# Editing a minibinder against a cyanobacterial thioredoxin family protein

The target is a thioredoxin family protein from Cyanophyceae, possibly a single domain of it.

Target sequence: MTSLELTPTAIGSYAPDFEIRGTDSEVHHLARYLEKFKAVAVVFMANTSTDVKMYIEQLKTLQNSLQGQGFTLIGINPHDGNQDPSESFENMKKFATEQKLNFPYLWDSTQDVTRSFGATKIPTVFLLDATSKVRYRGAIDDNSPTGVKEEYLVKAIAALLKGEEIETTTTEAVGSEVRWR

Starting binder: SEAERRARIEREYQARKARLREVREELYDELEAAEGDPRRERIIRLLLQILSILSQEDNERYRASQ

Predicted structure:
């Protein structure tokens, strides 16, 4: 049982649509991304997550390396700035600038998008194909204490871009809990 | 026209090749900077391998479009 009894969007089902504001002050619509890209990875992330900070440079390298191949990341912050000012939209903008993010970082101010995807951990990734179907969900890598051995997200992206079967479609996300208002 | 369409396809292909060269150069720079960091080294090498495969597939699609 999830801590909130949420069920992650199932592999092979259509991802929830969204149209929410990013740190660039623009509204971003998932459907427009799916018209442009072959693969979209939605990453639930937060300004204060030490796990996210551990991955941020890797995510930026992934974005820069594969965007020309029809791939993009979209980051979504599910937290309520009224409960935690460090997660406010203003602090999201500061985080994006300080970390020099090269992908959209969106504000799920109502938490509806996060709830619809069924994300409960930060970070959690959902990899979507051009038809809006979820092809991978879970962790970025295995984060093994003896060193990373499994690159779940990157291998899923590669398989999708090559038109191959994704070997591992579901893993358990590990990280801090999404804080619901 | 057909000639204009083929010229556009050629320009787009060459632009993708040029961008790929820039990305690969950046990844090699990152690989050098990642000396002693096995986690970063491994992901960078994996990305270089992925890009090589995708580039070959793009080359094949371009040639087939001629």
């Amino acid at each position: 049982m999830t801590s909130l009894e949420l069920t992650p969007t199932a592999i092979g089902s259509y991802a929830p649509d969204f149209e929410i504001r990013g740190t660039d002050s623009e509204v971003h619509h998932l459907a427009r991304y799916l018209e442009k890209f072959k693969a979209v990875a939605v990453v639930f992330m937060a300004n204060t997550s030490t796990d996210v900070k551990m991955y941020i440079e890797q995510l930026k390298t992934l974005q820069n390396s594969l965007q020309g191949q029809g791939f993009t990341l979209i980051g979504i912050n599910p937290h309520d700035g009224n409960q935690d000012p460090s997660e406010s939209f203003e602090n999201m903008k500061k985080f994006a600038t300080e970390q020099k993010l090269n992908f959209p970082y969106l504000w799920d101010s109502t938490q509806d998008v996060t709830r619809s995807f069924g994300a409960t951990k930060i970070p959690t990734v959902f990899l979507l194909d051009a038809t809006s179907k979820v092809r991978y969900r879970g962790a970025i890598d295995d984060n093994s204490p003896t060193g990373v051995k499994e690159e779940y997200l990157v291998k899923a992206i590669a398989a999708l871009l090559k038109g191959e079967e994704i070997e591992t479609t579901t893993t358990e996300a590990v990280g801090s809990e999404v804080r619901w208002r | 026209s057909e000639a204009e369409r083929r010229a556009r396809i050629e320009r787009e292909y060459q632009a993708r090749k040029a961008r790929l060269r820039e990305v690969r150069e950046e990844l090699y720079d990152e690989l050098e900077a990642a000396e002693g960091d096995p986690r970063r080294e491994r992901i960078i090498r994996l990305l270089l391998q992925i890009l090589s495969i995708l580039s070959q597939e793009d080359n094949e699609r371009y040639r087939a479009s001629q």

All structures, and all verdicts on binding, are computed rather than measured.

## E26R/Y28R/L47I

In binder helix 1, Glu26 hydrogen-bonds to target Asn64 and Tyr28 has no steady contact; in helix 2, Leu47 meets target Ser65 and Leu66. How does E26R/Y28R/L47I fare?

Predicted binding is improved, making this mutant the current lead. Arg26 bonds to the backbone of target Asn64, Arg28 stays free, and Ile47 settles against target Leu62. That hydrophobic pairing may help, though no edit is isolated.

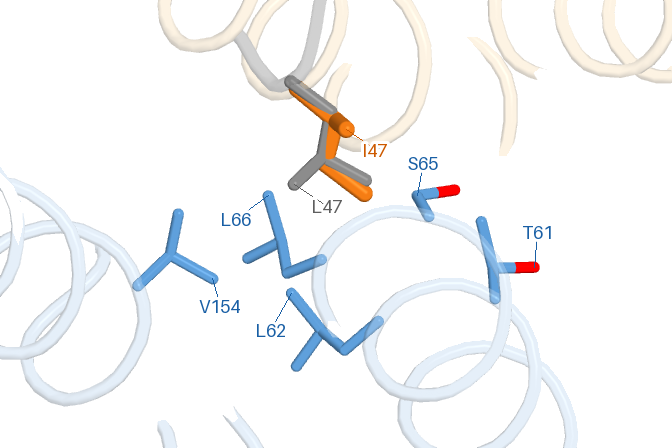
L47I near target Leu62, Ser65 and Leu66, with the old side chain gray, the new orange and target residues blue. Each close-up shows one of several predicted models, with close polar atoms joined by dashes; some don't hold up in repeat predictions, and the text doesn't count them.

## L20M/D37N

Binder Leu20, in helix 1, grazes target Gln69, while the loop's Asp37 has no stable partner. Does L20M/D37N matter?

It comes out ahead in the prediction and becomes the current lead. The contacts do not explain why: neither position gains any, and binder Glu30 loses its bond to target Thr61.

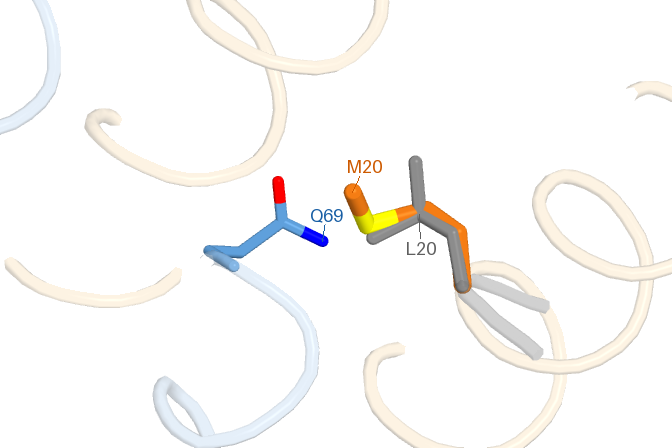
L20M beside target Gln69.

## E30S/R42I/E57Y

Binder Glu30 (helix 1) brushes target Thr61. In helix 2, Arg42 bonds to the target's Val148–Lys149 backbone and salt-bridges Glu151, while binder Glu57 faces the like-charged target Glu164. What does E30S/R42I/E57Y do?

Predicted binding is greatly reduced. Tyr57 engages target Lys162 and Glu164, but Ser30 loses touch and Ile42 only skims target Glu151. Losing the arginine's bonds may contribute.

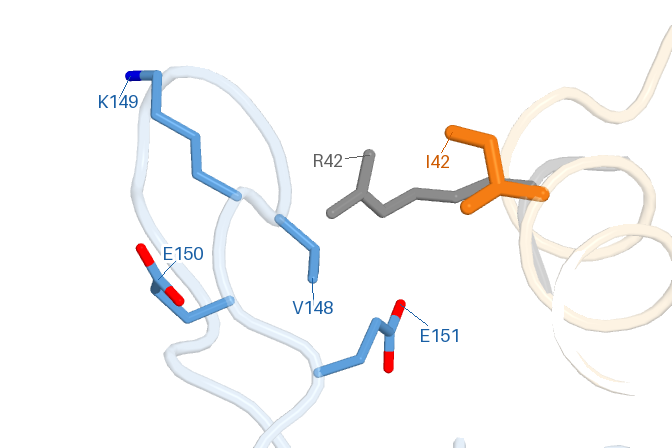
R42I beside target residues Val148 to Glu151.

## I50T/L51K

Along binder helix 2, Ile50 rests on target Ala158, and Leu51 on target Leu66 and Gln69. How does I50T/L51K compare?

This mutant is far inferior by the score. Thr50 still meets target Ala158, and Lys51 bonds to target Gln69 and the Ser65 backbone. Those bonds probably cannot repay putting polar groups on a greasy patch.

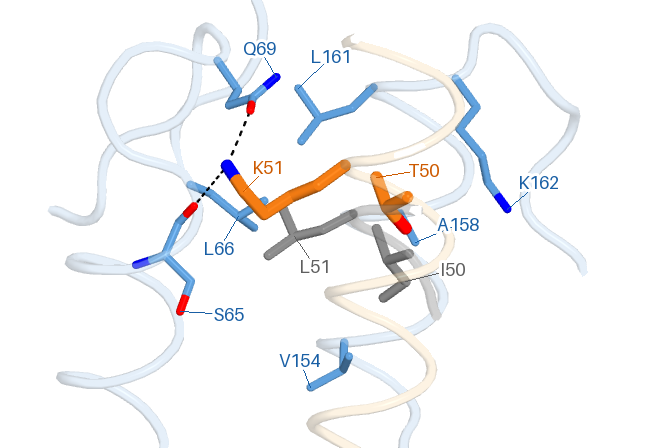
I50T/L51K near target Ser65, Leu66, Gln69 and Ala158.

## R40K/E57W

Binder Arg40, early in helix 2, hydrogen-bonds to target Thr61, and binder Glu57 sits near target Glu164. What follows from R40K/E57W?

It falls far behind in the prediction. Lys40 finds no lasting partner, and Trp57 leans on target Lys162. Both aromatics at binder position 57 accompany large losses, so bulk may be unwelcome, although neither is tested alone.

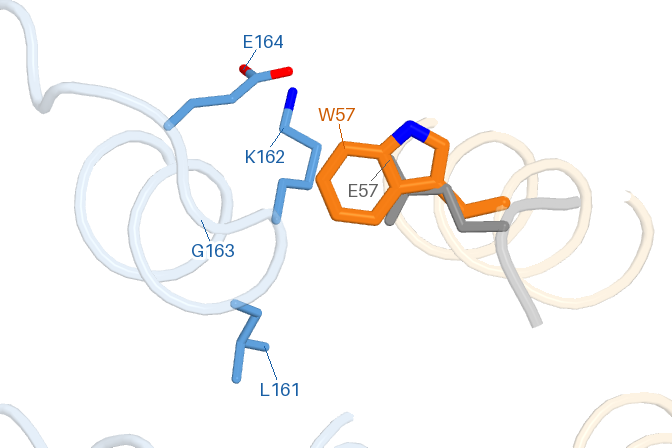
E57W near target Lys162 and Glu164.

## I47F/L51F/L54N

On binder helix 2, Ile47 contacts target Leu62; Leu51, target Leu66 and Gln69; and Leu54, target Gln69, Leu161 and Lys162. What happens with I47F/L51F/L54N?

Predicted binding drops sharply, and the binder cannot be placed with confidence. Two rings may crowd the interface while asparagine removes hydrophobic cover.

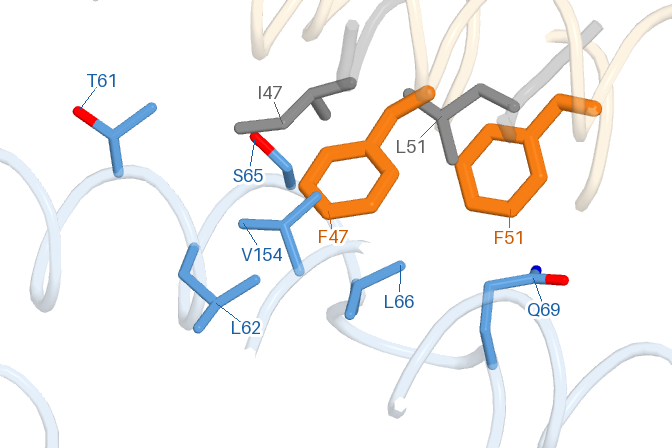
I47F/L51F near target Leu62, Leu66 and Gln69.

## R40Q/R42L/L46Y

In binder helix 2, Arg40 bonds to target Thr61, Arg42 grips the target's Val148–Glu151 loop, and Leu46 covers target Glu151 and Val154. Where does R40Q/R42L/L46Y land?

Predicted binding is essentially unchanged, and the current lead stays. Gln40 keeps the bond, Leu42 lies against target Val148 and Glu151, and Tyr46 reaches target Val154 and Lys155. Arg42 thus seems replaceable when new packing compensates.

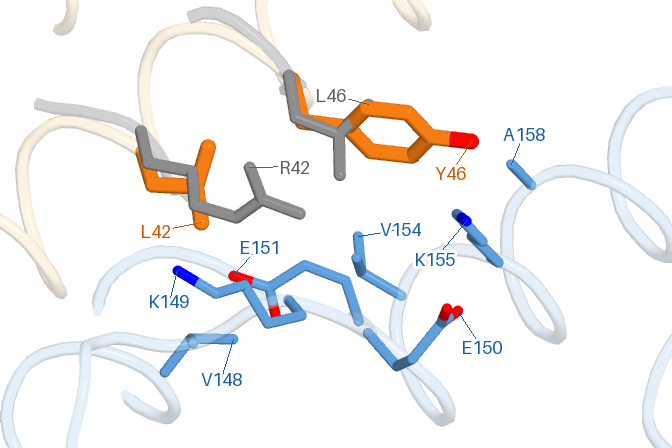
R42L/L46Y near target Val148, Glu151, Val154 and Lys155.

## L27E/R42Y

Binder Leu27, in helix 1, lightly touches target Thr61 and Ser65, while Arg42 holds the target loop. What is the effect of L27E/R42Y?

The mutant comes out far behind in the prediction. Glu27 bonds to target Ser65, and Tyr42 retains only packing with target Glu151. Here the lost loop bonds may go uncompensated, or the new charge may be costly.

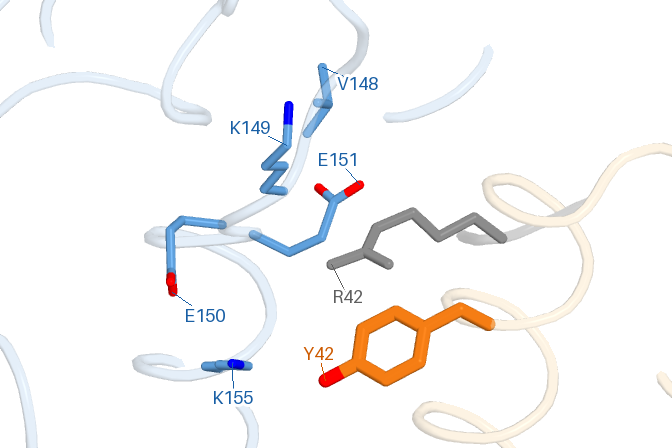
R42Y beside target residues Val148 to Glu151.

## L27R/L54G

Binder Leu27 skims target Thr61 and Ser65, whereas Leu54 nestles among target Gln69, Leu161 and Lys162. How does L27R/L54G perform?

By the score it is much inferior. Arg27 bonds to target Asn64 and Ser65, but Gly54 hardly reaches target Gln69. Glycine likely leaves a gap and loosens the helix.

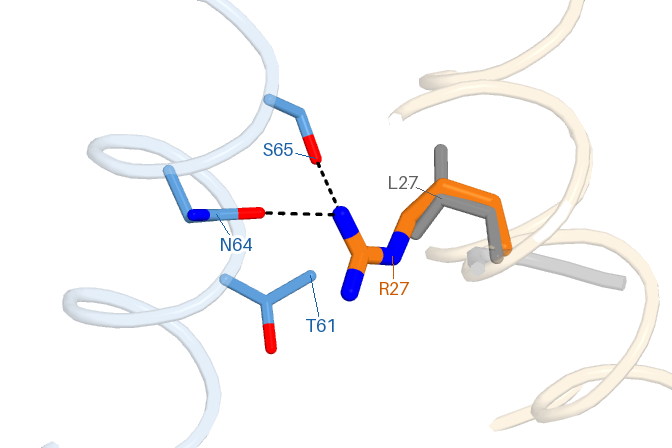
L27R near target Thr61, Asn64 and Ser65.

## R26H/L27I/I43T

Binder Arg26 now only grazes target Asn64, and Leu27 target Thr61 and Ser65; Ile43, in helix 2, contacts target Gln58 and Val154. What comes of R26H/L27I/I43T?

Predicted binding is much reduced. His26 remains marginal, Ile27 meets target Ser65, and Thr43 trades target Val154 for a bond to Glu151. The lost hydrophobic contact is a plausible cause.

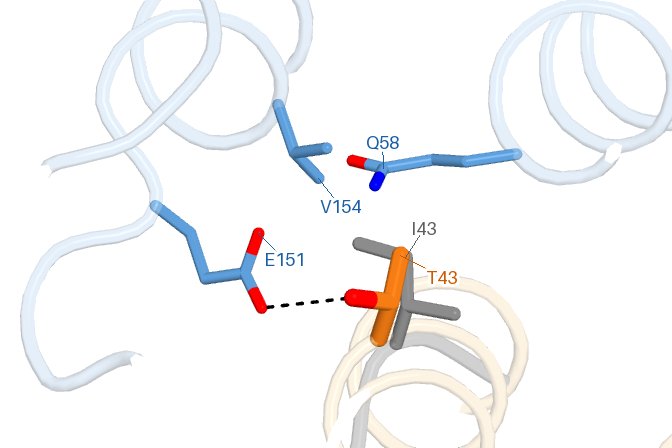
I43T among target Gln58, Glu151 and Val154.

## E30M/L51F

Binder Glu30 brushes target Thr61, and Leu51 sits against target Leu66 and Gln69. Does E30M/L51F shift the balance?

It comes out behind in the prediction. Met30 rests on target Thr61, but Phe51 loses target Leu66 and only skims Ser65 and Gln69. Shape, as well as hydrophobicity, appears to matter here.

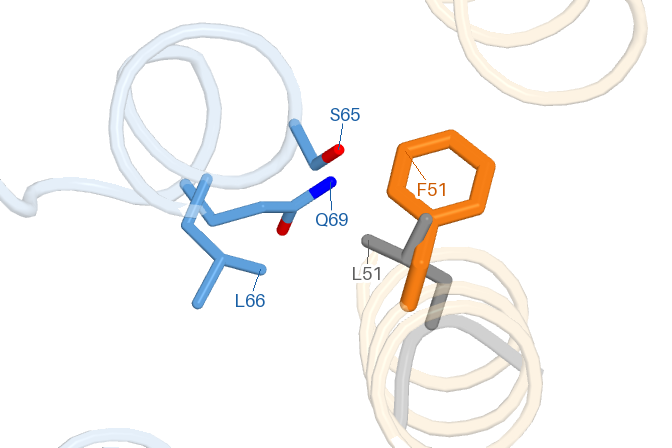
L51F near target Ser65, Leu66 and Gln69.

## R40M/I53T

In binder helix 2, Arg40 bonds to target Thr61 and Ile53 touches target Lys162. What does R40M/I53T bring?

The mutant is superior by the score and becomes the current lead. Met40 lies along target Glu57 and Gln58, Thr53 keeps its contact, and binder Arg42 and Ile47 gain packing with target Val148 and Thr61, respectively. Flexible methionine may suit the carbon stems of its polar neighbors, though Thr53 could share the credit.

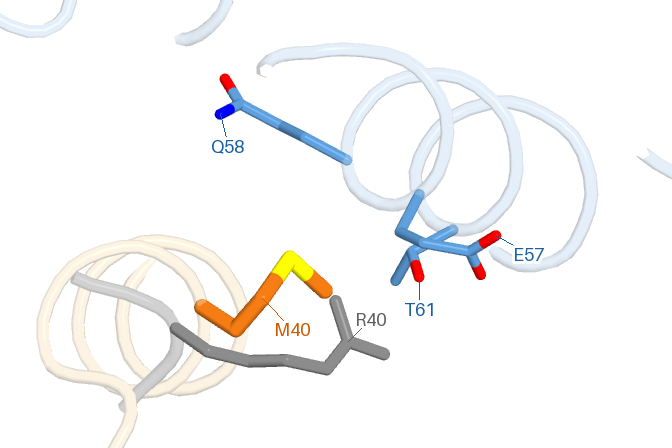
R40M near target Glu57, Gln58 and Thr61.

## M40I/I43L

Binder Met40 contacts target Glu57 and Gln58, and Ile43 target Gln58, Glu151 and Val154. How does M40I/I43L compare?

Predicted binding is reduced. Ile40 keeps the same partners, while Leu43 exchanges target Glu151 for Thr61, which binder Ile47 loses. Altered branching may disturb the fit.

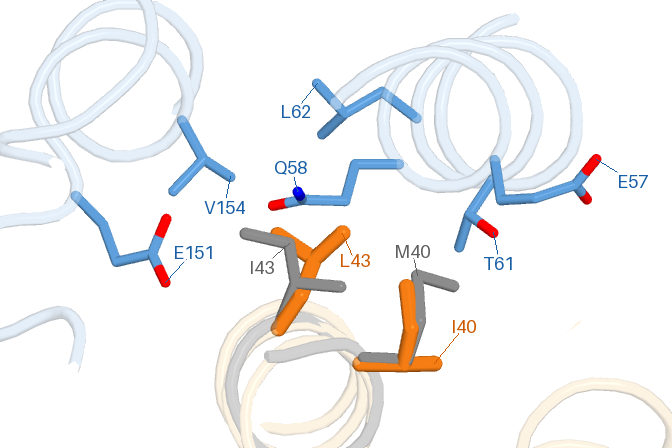
M40I/I43L near target Glu57, Gln58, Thr61 and Val154.

## R26V/I43R

Binder Arg26 bonds to the backbone of target Asn64, and Ile43 lies among target Gln58, Glu151 and Val154. What about R26V/I43R?

It trails far behind in the prediction. Val26 loses the bond. Arg43 salt-bridges target Glu151 but leaves Val154, and binder Arg39 loses its bridge to target Asp141. Position 43 again seems to need a nonpolar side chain.

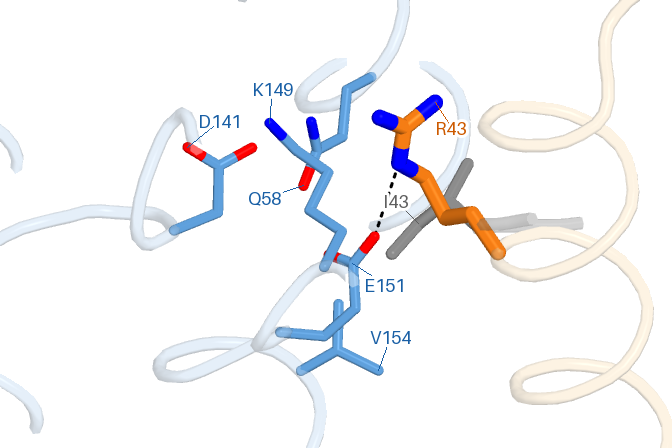
I43R near target Gln58, Asp141, Glu151 and Val154.

## R28Q/M40Q

Binder Arg28 has no steady target contact, and Met40 lies along target Glu57 and Gln58. What does R28Q/M40Q change?

Predicted binding stays about level, so the current lead is kept. Gln28 remains free, and Gln40 bonds to target Thr61, apparently offsetting the lost packing.

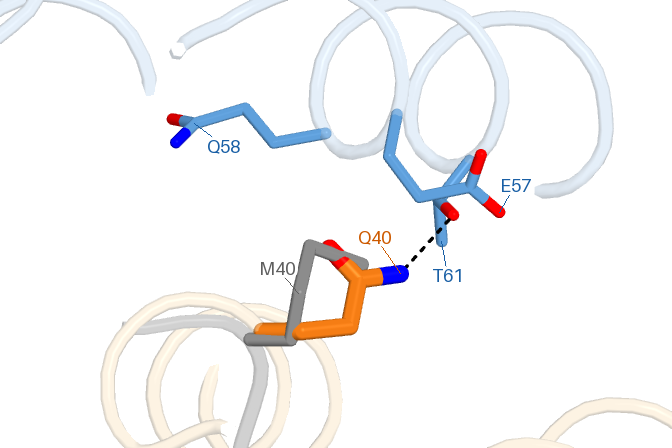
M40Q near target Glu57, Gln58 and Thr61.

## R39W/M40Q/I47N

In binder helix 2, Arg39 touches target Met54, salt-bridges Asp141 and bonds to Asn143. Binder Met40 meets target Glu57 and Gln58, and Ile47 target Thr61 and Leu62. How does R39W/M40Q/I47N fare?

It is far inferior by the score, with no reliable binding arrangement. Since M40Q is tolerated in the previous mutant, suspicion falls on losing Arg39's polar anchor, Ile47's hydrophobic fit, or both.

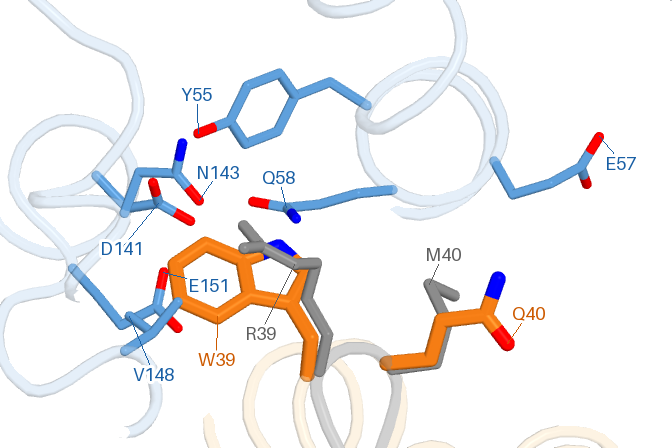
R39W/M40Q laid onto the earlier design's pose, near target Gln58, Asp141 and Asn143.

## E30T/M40D

Binder Glu30 grazes target Thr61, while Met40 covers target Glu57 and Gln58. What results from E30T/M40D?

The prediction puts this mutant behind. Neither new residue holds a contact, and binder Arg26 and Leu51 lose target Asn64 and Gln69, respectively. Aspartate is short and may be repelled by target Glu57.

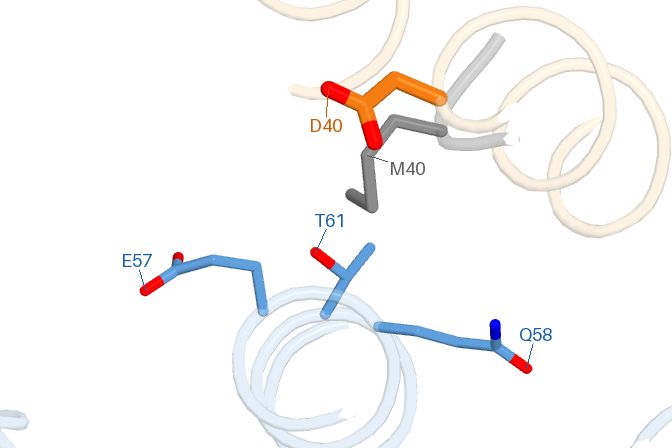
M40D near target Glu57, Gln58 and Thr61.

## What this target wants from a binder

The best design carries L20M/E26R/Y28R/D37N/R40M/L47I/I53T. It comes out far ahead of the start in the prediction, with a confidently modelled interface.

Final binder: SEAERRARIEREYQARKARMREVRERLRDELEAAEGNPRMERIIRLILQILSTLSQEDNERYRASQ

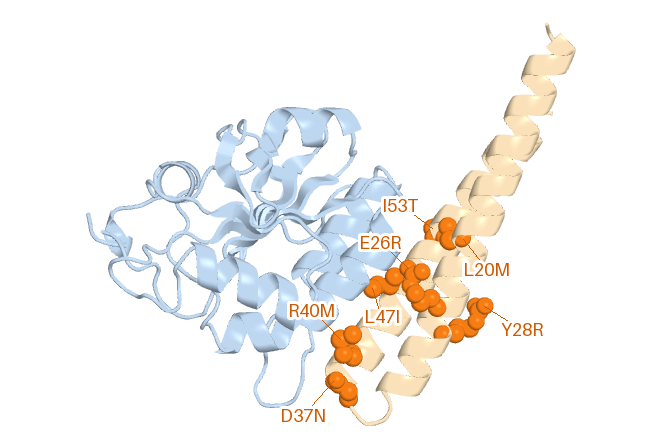
The final complex, with the target pale blue, the binder pale orange and side chains differing from the start as orange spheres.

The predictions favor an aliphatic stripe along binder helix 2: Ile43, Leu46, Ile47, Ile50, Leu51 and Leu54, covering target Leu62, Leu66, Val154, Ala158 and Leu161. Beside it, binder Arg39 pairs with target Asp141, and Arg42 with target Glu151 and the loop backbone, though leucine at 42 is tolerated alongside Gln40 and Tyr46. Binder position 40 suits a flexible, uncharged methionine or glutamine. From helix 1, Val23 and Leu27 meet target Ser65, and Arg26 bonds to target Asn64.

With the caution that edits come in groups, the predictions disfavor polar residues or glycine in the stripe, even where hydrogen bonds form. They also argue against aromatics at binder positions 47, 51 and 57, and aspartate at 40.